The surface this nanobody covers is a mostly helical patch, edged by a loop, on a hemerythrin-like domain-containing protein from unclassified Betaproteobacteria. Every structure and outcome here is computed, and none is measured.

Target: MPKTKPTTPSAIELLKQDHDYLKQAYRRFEKMDRQDRPALRALVGDVCRVLETHVKLEEELFYPAVRKVLGDEDLMHEAEIAHDFAKILVGRLKRMKVTDSAYVATFTVLCEYVMQHIKDEESEIFDKAKRRKLDLQALGRKLIARKIDLEEAK

Starting nanobody: EVQLVESGGGLVQPGGSLRLSCAASGFTVAYWNMAWFRQAPGKEREFVAESRLSGKIDYGASVVGRFTMSRDDSKNTVYLQMNSLRAEDTAVYYCAAKNFGLSRGGANYWGQGTLVTVSS

Numbering runs sequentially along each chain, without an antibody scheme. All mutations are in the binder, and each variant is compared with the template, the best design so far.

What happens when T28P puts proline into CDR1?

Result: A large predicted loss. Binder T28 rests against target P9 and L14 and hydrogen-bonds to target Q17 through both backbone and side chain. The variant cannot be placed reliably, perhaps because proline has neither a backbone NH nor a hydroxyl.

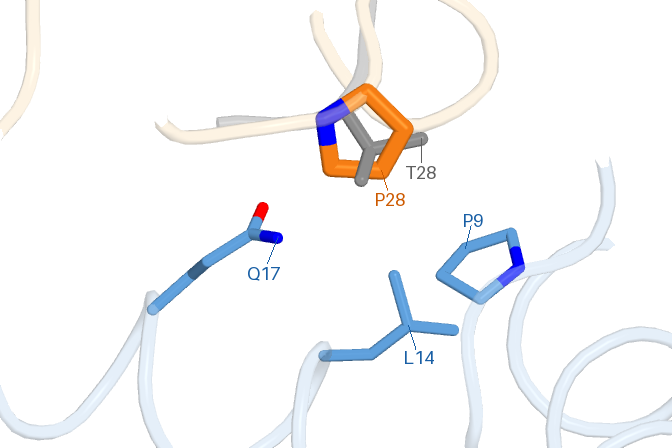
T28P laid onto the earlier pose near target P9, L14 and Q17, with the old side chain gray, the new one orange and target residues blue. Only one of the repeated predictions is pictured each time, with dashes for its possible hydrogen bonds; a bond that most other predictions lack is treated as absent in the text.

How does neighbouring F27L fare?

Result: The modelled interface improves, and this becomes the template. The phenylalanine lies against target Q17, whereas leucine only grazes it. Reduced contact does not explain the gain.

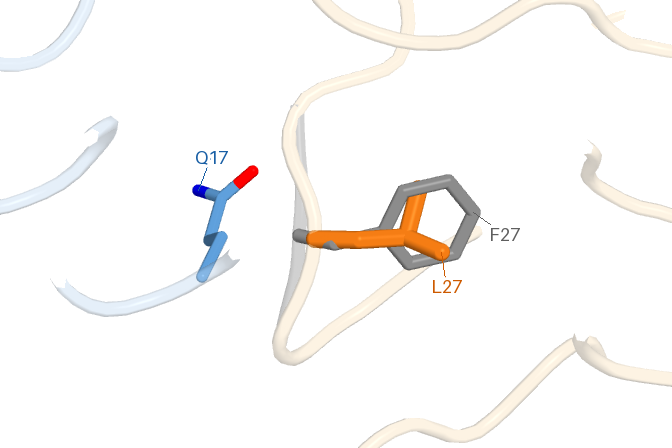
F27L beside target Q17.

What do T28S, A30L and Y31Q do together in CDR1?

Result: The variant ranks far lower. In the template, binder A30 skims target I144, while binder Y31 contacts target L14, D18, L57 and K147, hydrogen-bonding to D18 and, through the backbone, to K147. These residues change along with binder T28, and no dependable pose emerges, so the blame cannot be divided.

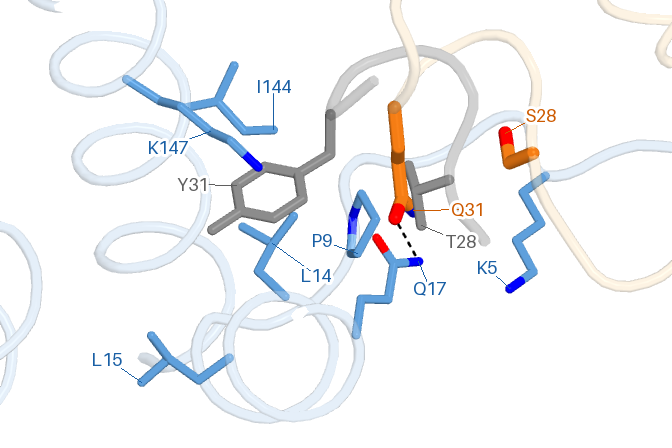
Y31Q and T28S near target P9, L14, Q17 and K147.

What about Y31A, with G101Y and Y109F in CDR3?

Result: A predicted loss. Binder A31 meets target L14 and I144 and keeps the backbone bond to K147, but gives up D18 and L57. Binder Y101 engages target R49 and T53, and binder F109 adds target Y21 to its Q24 contact. Binder N99 also loses target D18 and V50. The new contacts may not repay the lost ones, though no mutation is isolated.

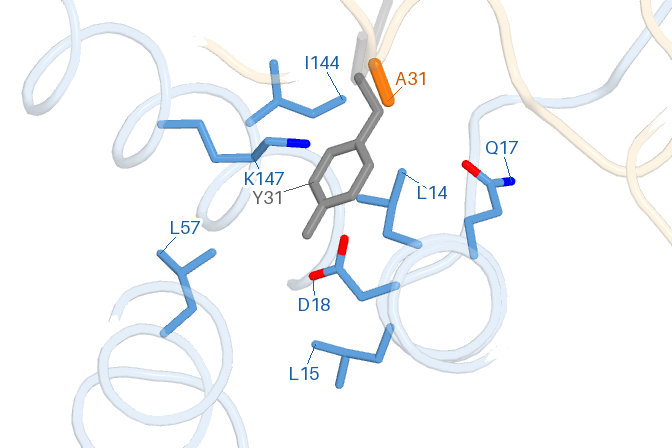
Y31A among target L14, D18, L57 and K147.

What does Y31R do alone?

Result: The modelled interface deteriorates sharply, leaving no trustworthy pose. Tyrosine offers a ring to target L14 and L57 and a hydroxyl to target D18. Arginine could in principle pair with D18, but its charge may sit poorly among those leucines and beside target K147.

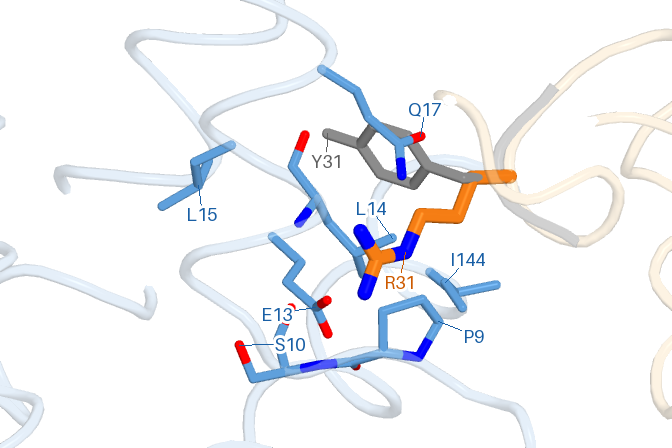
Y31R laid onto the earlier pose near target L14, L15, Q17 and I144.

How does T28Q compare?

Result: It is inferior by the score. Glutamine retains the contacts with target P9 and L14 and the backbone bond to Q17, but the side-chain hydrogen bond disappears. Threonine's short reach probably positions its polar group better.

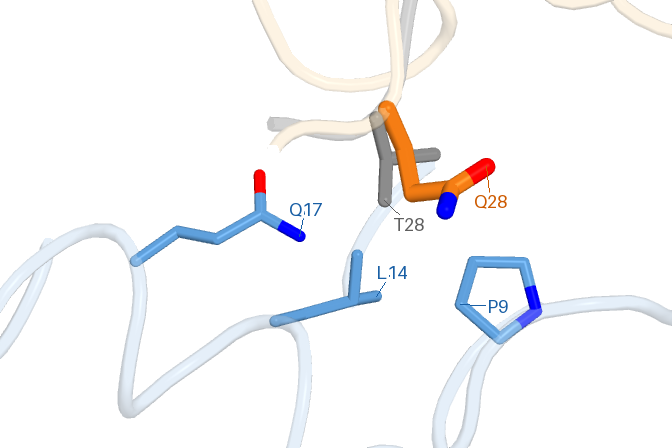
T28Q with target P9, L14 and Q17.

What comes of G26A in CDR1?

Result: The ranking is essentially unchanged, and the template stays. Glycine and alanine both only brush target Q17, so the added methyl seems to find little to do.

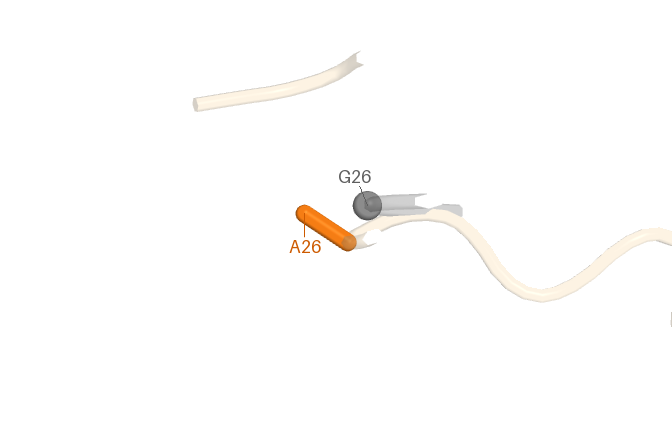
G26A, with no target residue close enough to draw.

What follows from S54E in CDR2?

Result: A large predicted loss. Binder S54 sits against target E152, next to E151, and the variant has no reliable placement. Bringing a longer, negative side chain toward two glutamates plausibly causes repulsion.

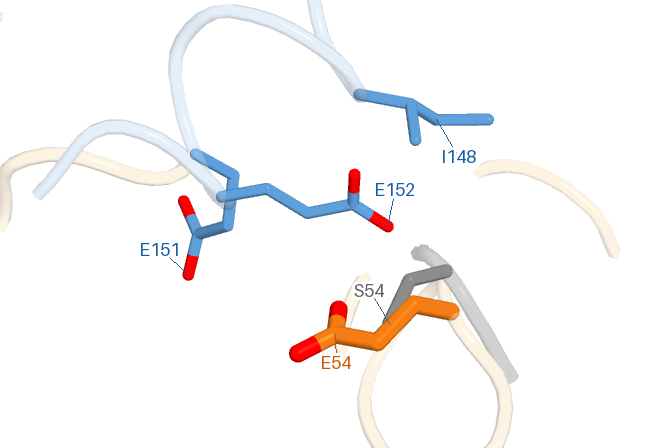
S54E near target I148, E151 and E152.

What does G26H change?

Result: The variant ranks about level with the template, which is kept. Histidine, like glycine, scarcely meets target Q17, suggesting that this position lies at the fringe of the interface.

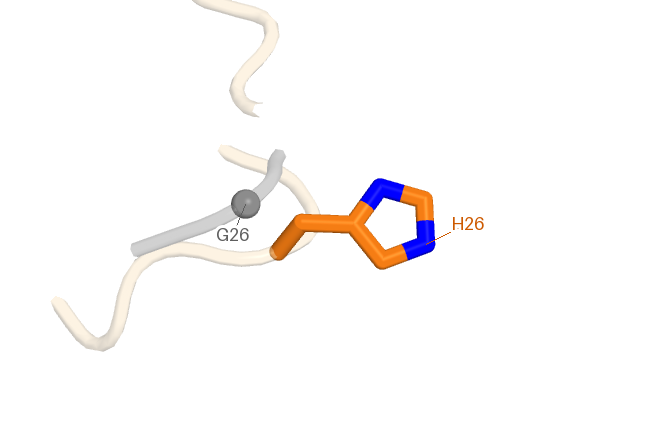
G26H, with no target residue within drawing range.

How does L53R in CDR2 turn out?

Result: A large predicted gain makes this the new template. Arginine preserves leucine's contacts with target K147 and I148 and adds a salt bridge to target E151. That pairing apparently outweighs the nearby positive charge of K147. Binder F100 also picks up target K154.

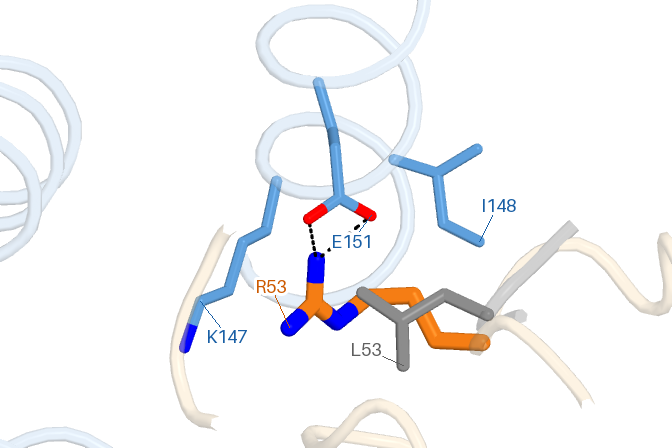
L53R with target K147, I148 and E151.

What if the reversion L27F joins G101N and N108D in CDR3?

Result: The modelled interface deteriorates greatly. Binder F27 has no stable contact, binder N101 lacks glycine's backbone bond to target E151, and binder D108 loosens the contact with target Y21. The pose shifts, bringing CDR1 against target P6 and costing binder T28 its contacts with P9 and L14 and its backbone bond to Q17. Any of the mutations could contribute.

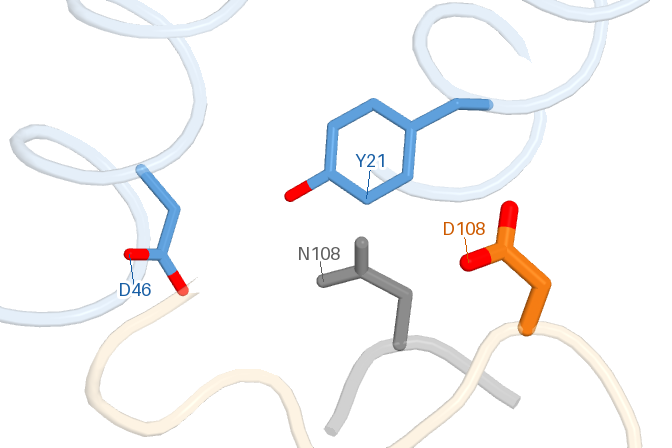
N108D near target Y21 and D46.

Where does W32Y in CDR1 rank?

Result: Far lower. Tyrosine still lies against target Q17 but lacks tryptophan's hydrogen bond to it, and binder Y31 loses target L57. The indole may both supply a well-placed donor and help seat its neighbour.

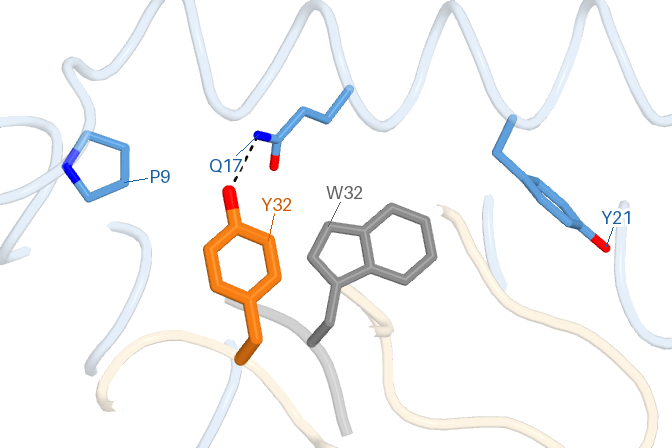
W32Y near target P9, Q17 and Y21.

And the combination of T28D, W32Y and R53L?

Result: It is far inferior by the score, and its pose is uncertain. The replaced residues supplied hydrogen bonds to target Q17 and a salt bridge to target E151. W32Y and leucine at 53 each fare worse separately, so this says little about aspartate itself.

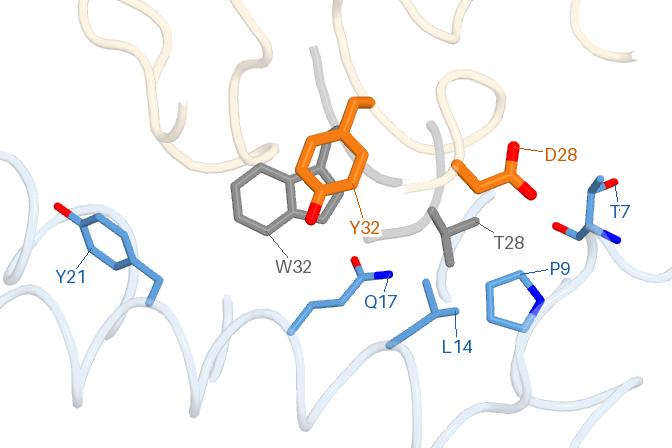
T28D and W32Y near target P9, L14, Q17 and Y21.

What is the effect of F100T in CDR3?

Result: The predicted loss is large. Phenylalanine spans target T53, L150, E151 and K154. Threonine reaches only T53 and E151, although it hydrogen-bonds to the latter. A short polar side chain probably covers too little of this surface.

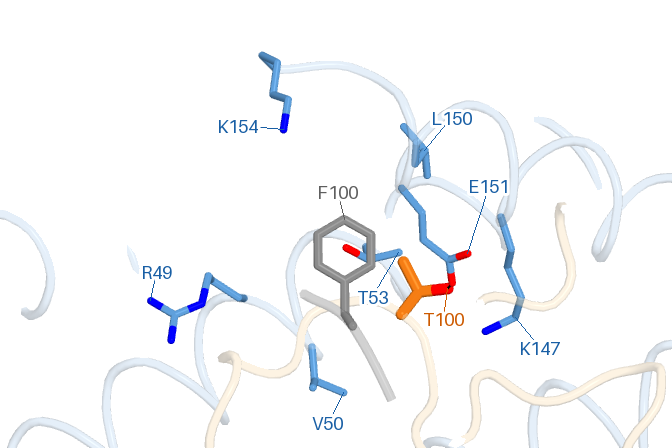
F100T with target T53, L150, E151 and K154.

How do A30S, F100M and L102E perform together?

Result: The variant ranks higher and becomes the template. Binder M100 keeps target T53 and E151 while trading L150 and K154 for R49, V50 and K147. Binder position 30 still just skims target I144, and 102 has no lasting contact before or after. Binder N99 loses its backbone bond to target K147, and binder K98 comes near the like-charged target R49. Flexible methionine may fit better, but its share of the gain is not isolated.

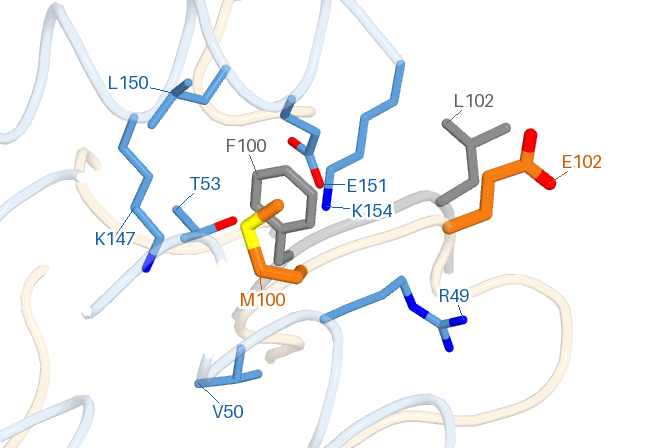
F100M and L102E near target R49, V50, T53, K147 and E151.

What does N108R bring to CDR3?

Result: The modelled interface deteriorates steeply. Asparagine rests against target Y21, whereas arginine leaves it and merely grazes target R28. Binder W32, N99 and A107 meet Y21 instead, which suggests that the longer, charged side chain disturbs the local fit.

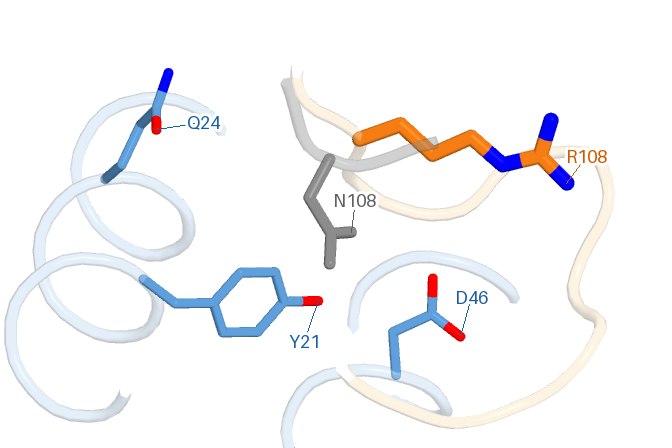
N108R near target Y21, Q24 and D46.

How does Y31T fare?

Result: It ranks far lower, with no credible pose. In this template the tyrosine contacts target L14, D18, L57, I144 and K147. Threonine keeps a hydroxyl but probably lacks the reach to fill that space and bond to D18.

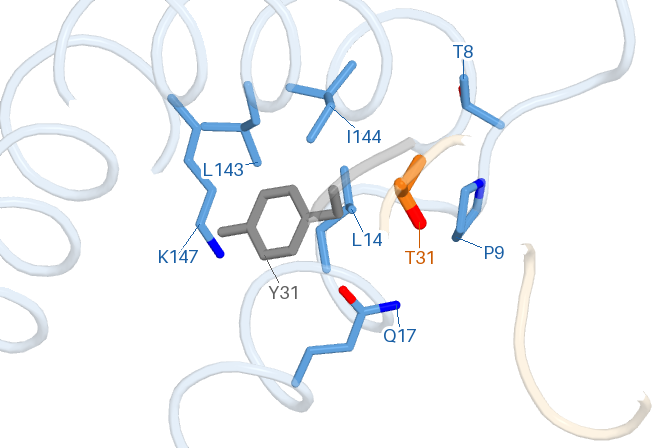
Y31T near target L14, L143, I144 and K147.

The best design overall carries F27L, A30S, L53R, F100M and L102E. It ranks far higher than the start, and its interface is predicted with confidence.

Final nanobody: EVQLVESGGGLVQPGGSLRLSCAASGLTVSYWNMAWFRQAPGKEREFVAESRRSGKIDYGASVVGRFTMSRDDSKNTVYLQMNSLRAEDTAVYYCAAKNMGESRGGANYWGQGTLVTVSS

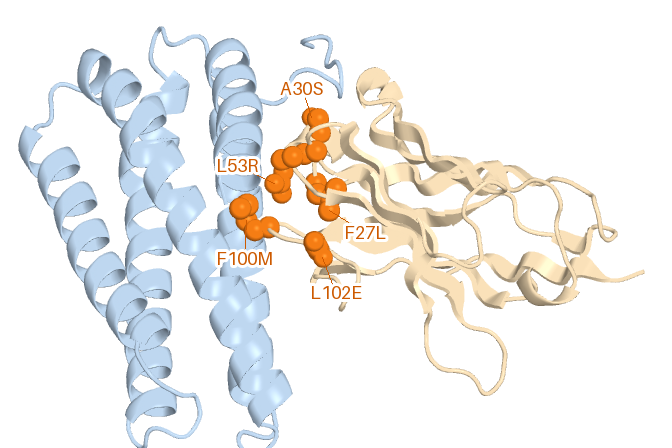
The final complex, with the target pale blue, the binder pale orange and side chains that differ from the start as orange spheres.

For this target, the predictions favor a CDR1 that combines nonpolar contact with well-placed hydrogen bonds: binder T28 and W32 at target Q17, and binder Y31 between the target's leucines and D18. Every variant that changes one of these ranks lower. Binder position 26 tolerates alanine or histidine, and leucine is preferred to phenylalanine at 27.

Facing target E151 and E152, they favor arginine at binder position 53 and a small, neutral serine at 54. In CDR3 they favor a sizeable nonpolar side chain at 100, methionine or phenylalanine, and asparagine at 108 against target Y21. They argue against proline or glutamine at 28, losing the ring at 31, tyrosine at 32, glutamate at 54, a short polar residue at 100 and arginine at 108.